# Antibody Fv variants against Cmr5

The target was the CRISPR type III-B/RAMP module-associated protein Cmr5, from Cyanophyceae.

Target sequence: MTFDPRTIATPVYEALSGLRTQYNNQDARLKEQKSQAVELYTYLSTWGIMRLKAEETALSQDGKKDVVKKYFACLEQLSEIKNLANSDGLKTLKTLGTDEYLGLTGLGLTVAQEFSFWANAIYHDIKGE

Starting Fv, with VH and VL each numbered sequentially: VH: QVQLQESGPGLVKPSETLSLTCTVSGFSVSNDLLHWVRQAPGKGLEWLGVIVNARYTFYNTPFTSRLTISVDTSKNQFSLKLSSVTAADTAVYYCARLHPFLDHHWGQGTLVTVSS VL: EIVLTQSPDFQSVTPKEKVTITCRASQSVGKFLHWYQQKPDQSPKLLIKHATTLESGIPSRFSGSGSGTDFTLTINSLEAEDAATYYCQQHKTLLRTFGQGTKLEIK

The two are predicted to dock like this:
């Protein structure tokens, strides 16, 4: 599955701009957000989408959780797979057929690349850790 | 110090292509959100489009078929081309750095008149 | 497309008075709204970012309020130099939009 990157750009821009607006006076949280968004592609390439969904509740740093939650919200919107972004997301992933799971993983890597690009643009002045 | 300066012809004939260049100093065109905005005489501001980190372009809907925004990183410039112009395209054209979270900088604007 | 409608289009005002300009969005933009001031023959100047945050160097008589669809720019105790056209602008979407403008003149 191949998407025009500009089609994916809109929900990603809105997600990251929303996070920065919501937490504008919280430098530590913004640094965590940038760090996670930049790392999403590498994480998915290494560990897979099921493990990233588990991190949504397992991560100790709130700014990283913020980004993982927005990532799955964007992925749900773009994939039209229901109940991916909510608390049932792991169950949803476990029940996908093999072809659906592989297609979602491909889209997921593309969305993660857009998160990295937009994090660098929107958080331009924030130094990551 | 951040500066943006528009340059290009002040007079363009109908049906031809309007071409403007924004020369940027104080930051790299490769790393920012760079906009074109215009204002017809006596009218309000109209957003034309943006180029993001010298990579993605997004255009206002009425202009998607006529507008091109591009970057020349070696000259630290970005440009606007608007094809098939009419008198309705007469306006002051601004280049601008309008990042949602960083300081805003505008060029001083250049009037382009479309006339025979 | 998110349409921004300002009120009023024009207002003639007396120095020292309080002035209120409104901006209404056709759908929610959260806090993703800026206010600009533009004087004749000048580039627009950012006054208020993110609906409520006063930009550095802007006099404290300017303030912004609102979220969602309804926004207000307030000038407490108008000064002669505040005669200008004021625009709201949303940045919730990549496709930016401006309000039609509100022109203030001094009586």
């Amino acid at each position: 599955m191949t998407f025009d990157p500009r089609t994916i750009a809109t929900p990603v821009y809105e997600a990251l701009s929303g996070l920065r607006t919501q937490y504008n006076n919280q430098d530590a949280r913004l640094k965590e957000q940038k760090s996670q968004a930049v790392e999403l592609y590498t994480y998915l390439s290494t560990w897979g989408i099921m493990r990233l969904k588990a991190e949504e509740t397992a991560l100790s740093q709130d700014g990283k959780k913020d980004v993982v939650k927005k990532y799955f919200a964007c992925l749900e919107q773009l994939s039209e797979i229901k109940n991916l972004a909510n608390s049932d997301g792991l169950k949803t992933l476990k029940t996908l057929g093999t072809d659906e799971y592989l297609g979602l993983t491909g889209l997921g890597l593309t969305v993660a690349q857009e998160f990295s690009f937009w994090a660098n643009a929107i958080y331009h002045d924030i130094k990551g850790e | 110090q951040v500066q943006l300066q528009e340059s290009g012809p002040g007079l363009v004939k109908p049906s031809e292509t309007l071409s403007l260049t924004c020369t940027v100093s104080g930051f790299s065109v490769s790393n920012d959100l760079l906009h074109w905005v215009r204002q017809a005489p006596g009218k309000g501001l109209e957003w034309l489009g943006v180029i993001v980190n010298a990579r993605y372009t997004f255009y206002n809907t009425p202009f998607t078929s006529r507008l091109t925004i591009s970057v020349d990183t070696s000259k630290n410039q970005f440009s606007l081309k608007l094809s098939s112009v009419t008198a309705a395209d007469t306006a002051v054209y601004y280049c601008a750095r309008l990042h949602p979270f960083l300081d805003h900088h505008w060029g001083q604007g250049t009037l382009v008149t479309v006339s025979s | 497309e998110i349409v921004l409608t300002q009120s009023p289009d024009f207002q003639s005002v007396t120095p020292k008075e309080k002035v209120t300009i409104t901006c209404r969005a056709s759908q929610s933009v959260g806090k993703f709204l800026h206010w600009y001031q533009q004087k004749p023959d000048q580039s627009p100047k950012l006054l208020i970012k993110h609906a409520t945050t006063l930009e550095s160097g802007i006099p404290s008589r300017f303030s912004g309020s609102g979220s969602g669809t309804d926004f207000t720019l307030t000038i407490n105790s108008l000064e002669a130099e505040d005669a200008a056209t004021y625009y709201c602008q949303q940045h919730k979407t990549l496709l930016r939009t401006f309000g039609q403008g509100t022109k203030l003149e001094i009586k």

All structures and binding effects described here were predicted by computation, and none was measured experimentally.

## 1. VH F101->W

In the starting design, which served as the reference, VH F101 of CDR-H3 lay against target S17, R20, T21 and I122. Replacing it with tryptophan was predicted to be harmful. The Fv shifted, and the indole met target F3, S79, I81, G103, L104 and L107, hydrogen bonding to the S79 backbone. The larger ring may have fitted poorly at the original site.

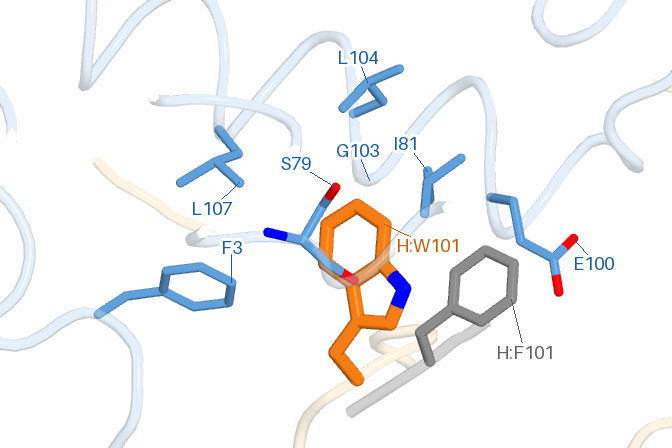
VH F101->W near target F3, S79, I81 and L104, with the old binder overlaid on the new pose (old side chain gray, new orange, target residues blue). The close-ups each come from a single predicted structure, whose polar contacts are dashed; the text counts only contacts that most of the models share.

## 2. VH N53->S + VL H91->D

VH N53 in CDR-H2 touched target F117, and VL H91 in CDR-L3 hydrogen bonded through its backbone to target Y13. The variant was far superior by the score and became the reference.

Both new residues kept those contacts. VH P100 gained packing with target Y13, while VH F58 and VL L94 lost target A9. These small differences did not explain so large a gain, and neither change could be credited alone.

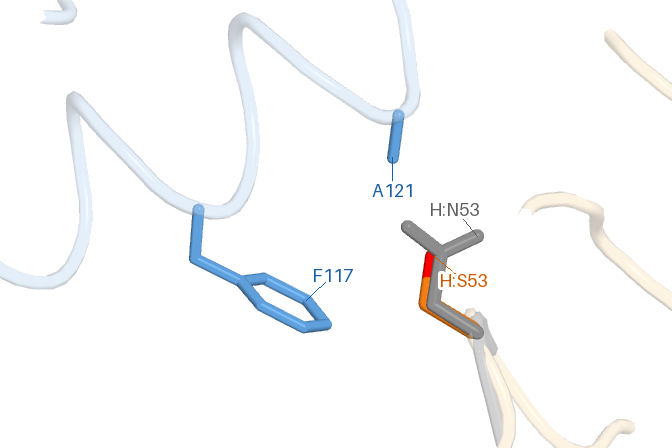
VH N53->S beside target F117 and A121.

## 3. VH S53->R

The serine at VH 53 contacted only target F117. Arginine was predicted to be helpful and was carried forward. It retained F117, hydrogen bonded to that residue's backbone and reached target N120 and A121, while VL L94 regained target A9. The long side chain probably helped by covering more of this helix.

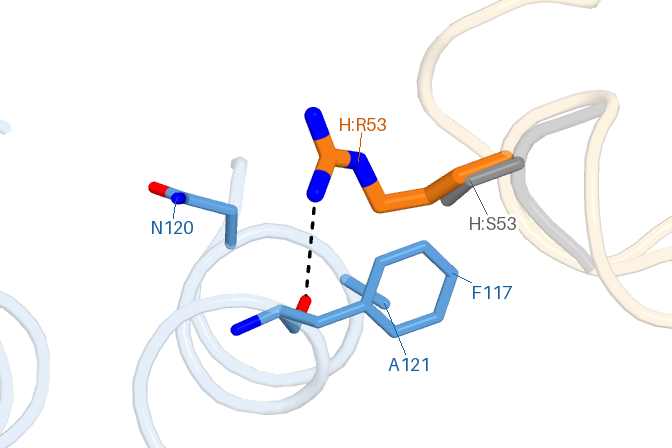
VH S53->R with target F117, N120 and A121.

## 4. VL F32->K

VL F32 in CDR-L1 rested on target S17, G18 and T21. By the score, the lysine variant was inferior to the reference. Lysine kept only T21, and packing was also lost between VH Y56 and target W118 and between VH P100 and target Y13. A flexible, charged chain likely covered these small helical residues less well than a flat ring.

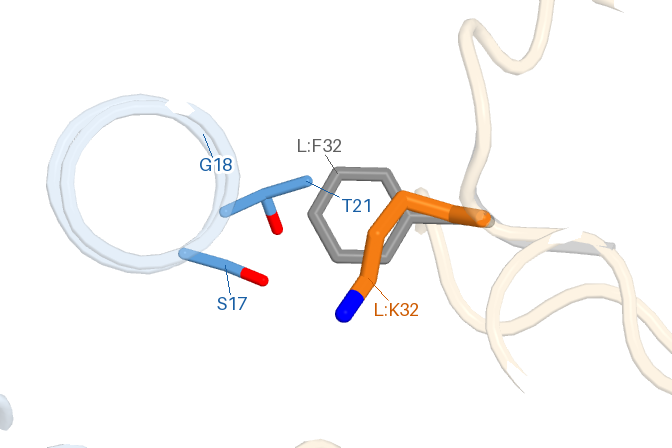
VL F32->K with target S17, G18 and T21.

## 5. VH F101->D

Aspartate replaced the ring that contacted target S17, R20, T21 and I122. The change was predicted to be harmless but no improvement, so the reference stood. Aspartate touched R20 and hydrogen bonded to T21. VH H99 added a hydrogen bond to the target I122 backbone, and VH P100 reached target S17. These new contacts may have offset the lost aromatic packing.

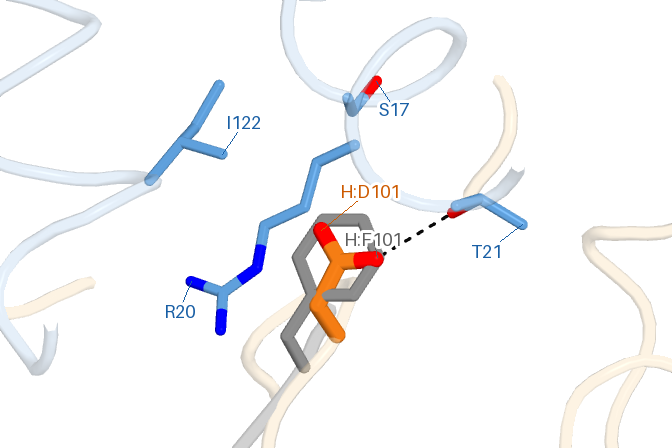
VH F101->D among target S17, R20, T21 and I122.

## 6. VH V52->Y

VH V52 in CDR-H2 sat against target F117 and W118. Tyrosine here was predicted to be very harmful. It touched target F117 and A121 and hydrogen bonded to the A121 backbone, leaving W118 to VH L33. Meanwhile, VH R53 lost its backbone bond to target F117 and its contacts with N120 and A121. The bulky ring apparently crowded out its neighbor.

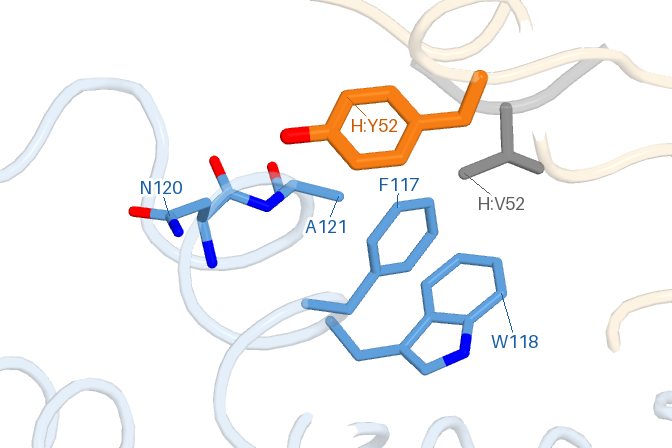
VH V52->Y with target F117, W118, N120 and A121.

## 7. VH R53->G + VL F32->L

VH R53 spanned target F117, N120 and A121, and VL F32 covered target S17, G18 and T21. The variant was about level with the reference by the score and was not adopted. Glycine only grazed F117, leucine kept S17 and T21, and VL L94 lost target A9. Leucine may have compensated for the missing arginine, although the contacts did not show how.

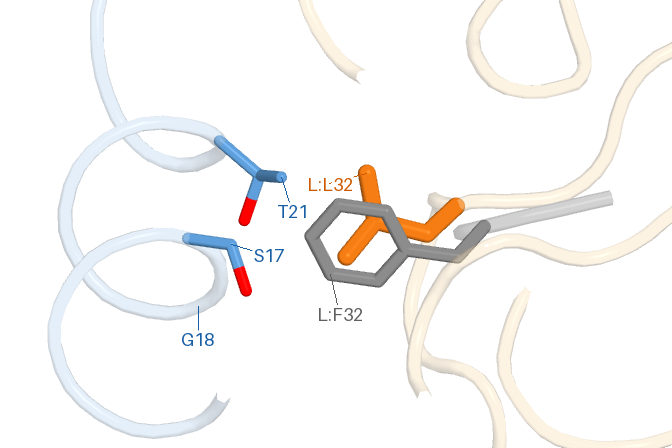
VL F32->L beside target S17, G18 and T21.

## 8. VH L102->P

VH L102 in CDR-H3 leaned on the target loop residues H124 and D125. Proline gave a variant that was inferior by the score. It scarcely reached either residue, and although VH H99 picked up target H124, VL L94 lost target A9. Proline's shorter reach or its constrained backbone could have been responsible.

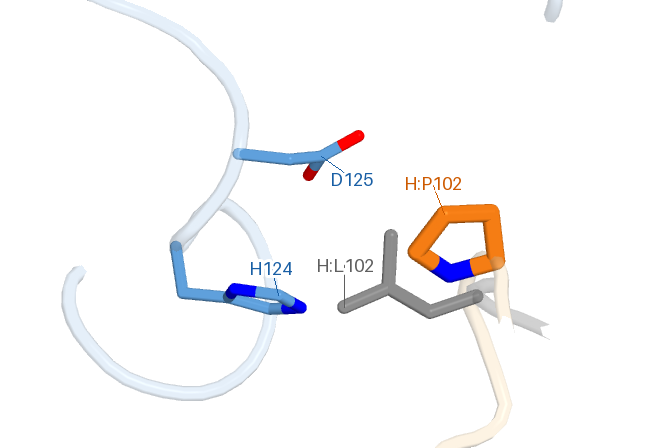
VH L102->P with target H124 and D125.

## 9. VH D32->I + VH Y56->I

VH D32 in CDR-H1 hydrogen bonded to target H124. VH Y56 in CDR-H2 contacted target P5, E114, F117 and W118, with a hydrogen bond to E114. Together, the changes were predicted to be harmful. VH I32 still touched H124, but VH I56 kept only F117. Losing both hydrogen bonds and the ring's broad coverage was a plausible cause, with each change's share unresolved.

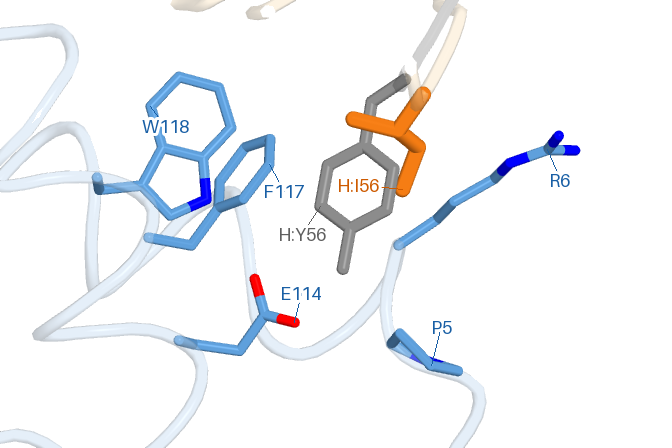
VH Y56->I among target P5, R6, E114, F117 and W118.

## 10. VH Y56->R + VH F101->Y

VH Y56 bonded to target E114 amid P5, F117 and W118, while VH F101 touched target S17, R20, T21 and I122. The pair was predicted to be harmless, with no gain, and the reference was retained.

Arginine formed a salt bridge with E114 and stayed against F117. Tyrosine contacted target R20, T21 and N25, hydrogen bonding to the N25 backbone. VH H99 and P100 gained the same contacts as in variant 5, while VL L94 lost target A9. Keeping a polar partner for E114 may have made the exchange tolerable.

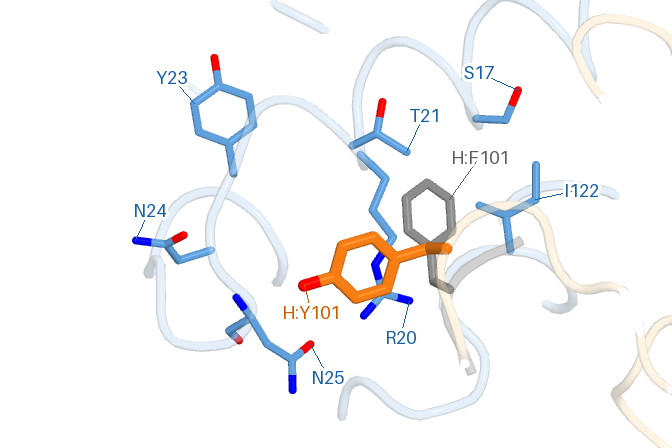
VH F101->Y near target S17, R20, T21, N25 and I122.

## 11. VH R55->D + VH H99->L

VH R55 in CDR-H2 lay on target F117. VH H99 in CDR-H3 hydrogen bonded to the target A121 backbone and touched I122. This variant was far inferior by the score.

Aspartate made no lasting contact, and leucine only brushed A121. VH R53 traded its F117 backbone bond and its N120 and A121 contacts for a salt bridge with target E114, while VH L33 met target F117 and W118. The lost backbone bonds probably mattered, though neither change was isolated.

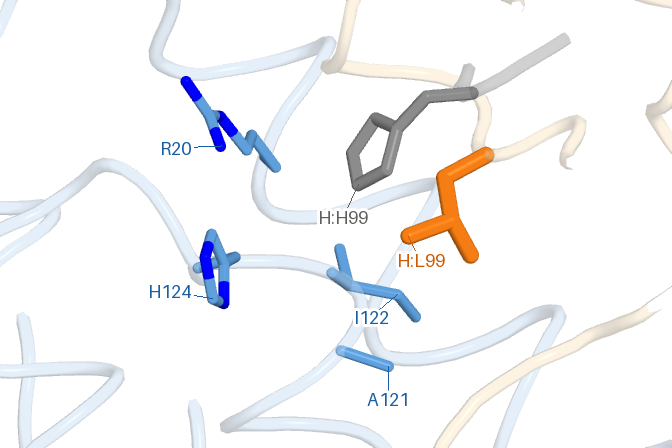
VH H99->L with target R20, A121, I122 and H124.

## 12. VH V52->M + VH F101->E

In the reference, VH V52 contacted target F117 and W118, and VH F101 contacted target S17, R20, T21 and I122. The combination was predicted to be very harmful. No reliable pose emerged from which to read contacts. Variants 5 and 6 cast more suspicion on extra bulk at VH 52 than on an acid at VH 101, but only indirectly.

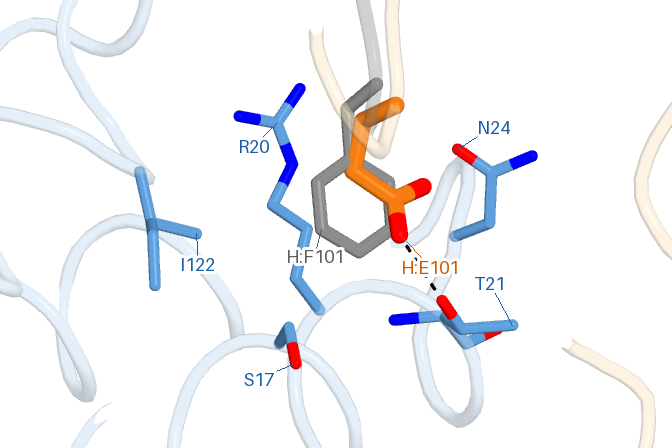
VH F101->E with target S17, R20, T21, N24 and I122.

## 13. VH R53->S + VL F32->Y

VH R53 bonded to the target F117 backbone and extended to N120 and A121, while VL F32 lay over target S17, G18 and T21. By the score, the result was far inferior.

Serine kept only F117 packing. Tyrosine hydrogen bonded to T21 and to the S17 and G18 backbones, but VH Y56 lost target W118 and VL L94 lost target A9. Undoing variant 3 likely contributed. Because variant 7 tolerated losing the arginine, the cost of burying tyrosine's hydroxyl may also have played a part.

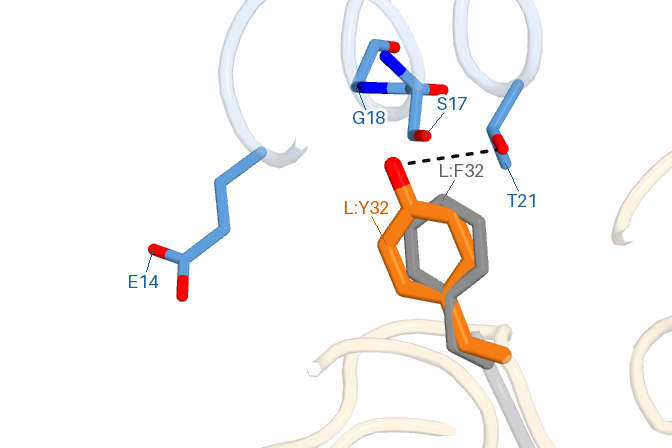
VL F32->Y near target E14, S17, G18 and T21.

## 14. VH L33->F + VL K31->T

VH L33 in CDR-H1 only skimmed target Y13 and A121, and VL K31 in CDR-L1 had no consistent target contact. The variant was superior by the score and replaced the reference.

Phenylalanine packed against target Y13, W118 and A121, although VH P100 lost Y13. Threonine just reached target T21. Fuller packing of the target's aromatic patch seemed the likelier explanation, but the changes were not tested separately.

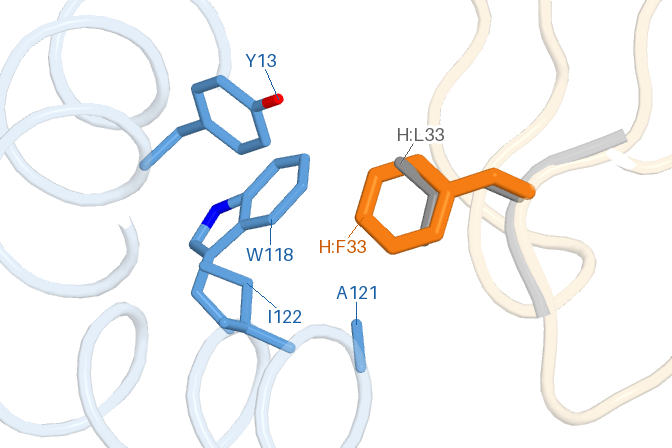
VH L33->F among target Y13, W118, A121 and I122.

## 15. VL R96->L

VL R96 in CDR-L3 hydrogen bonded to target Y13. Leucine was predicted to be harmless, though it offered no advantage and was not kept. It made no stable contact with the target, which suggested that the hydrogen bond contributed little on balance.

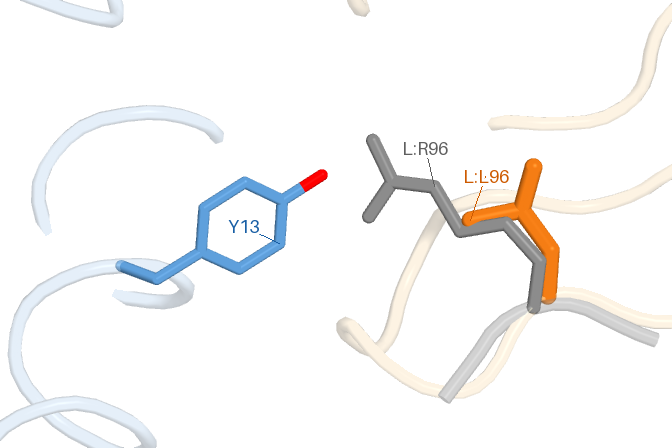
VL R96->L beside target Y13.

## 16. VH F101->L + VL L94->R

VH F101 touched target S17, R20, T21 and I122, and VL L94 in CDR-L3 nestled against target A9, Y13 and W118. These changes were predicted to be very harmful. The pose moved, neither new residue held a target contact, and VH Y56 lost target P5. Since VH 101 had tolerated some substitutions, placing a charge on the hydrophobic patch at VL 94 was the more plausible cause, though unproven.

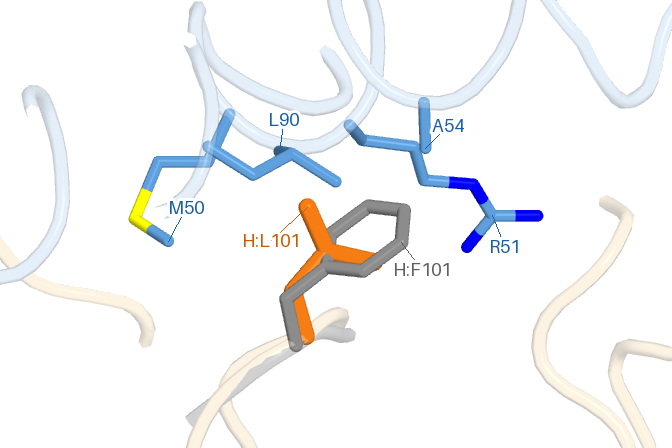
VH F101->L with target M50, R51, A54 and L90, the old binder overlaid on the new pose.

## The best design

Variant 14 was the best overall and far superior to the start by the score, with a confidently predicted interface. It carried VH L33->F + VH N53->R + VL K31->T + VL H91->D.

Final sequence: VH: QVQLQESGPGLVKPSETLSLTCTVSGFSVSNDFLHWVRQAPGKGLEWLGVIVRARYTFYNTPFTSRLTISVDTSKNQFSLKLSSVTAADTAVYYCARLHPFLDHHWGQGTLVTVSS VL: EIVLTQSPDFQSVTPKEKVTITCRASQSVGTFLHWYQQKPDQSPKLLIKHATTLESGIPSRFSGSGSGTDFTLTINSLEAEDAATYYCQQDKTLLRTFGQGTKLEIK

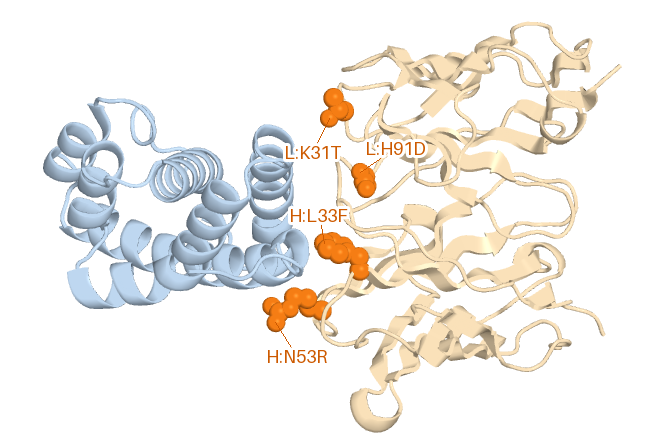
The final complex, with the target pale blue, the binder pale orange and side chains that differ from the start shown as orange spheres.

## What the predictions favored

The predictions favored close packing around target Y13, F117 and W118. In the best design this came from aromatic residues at VH 33, 56 and 58, a compact valine at VH 52 and a hydrophobic leucine at VL 94. Polar contacts bordered this core: VH R53 and H99 bonded to the target backbone at F117 and A121, VH Y56 to target E114, and VL K92 paired with target E14. VL D91 held target Y13 through its backbone, leaving its side chain's role uncertain.

At the edges, the predictions favored a nonpolar residue at VL 32 over target S17 and T21, and leucine at VH 102 beside target D125. VH 101 accepted aspartate, and VL 96 accepted leucine.

They disfavored a bulky ring at VH 52, tryptophan at VH 101, proline at VH 102 and lysine at VL 32. Paired changes also argued, less directly, against arginine at VL 94, tyrosine at VL 32 and aliphatic replacements at VH 32, 56 and 99. New hydrogen bonds brought no predicted benefit where they came at the expense of packing around target F117 and W118.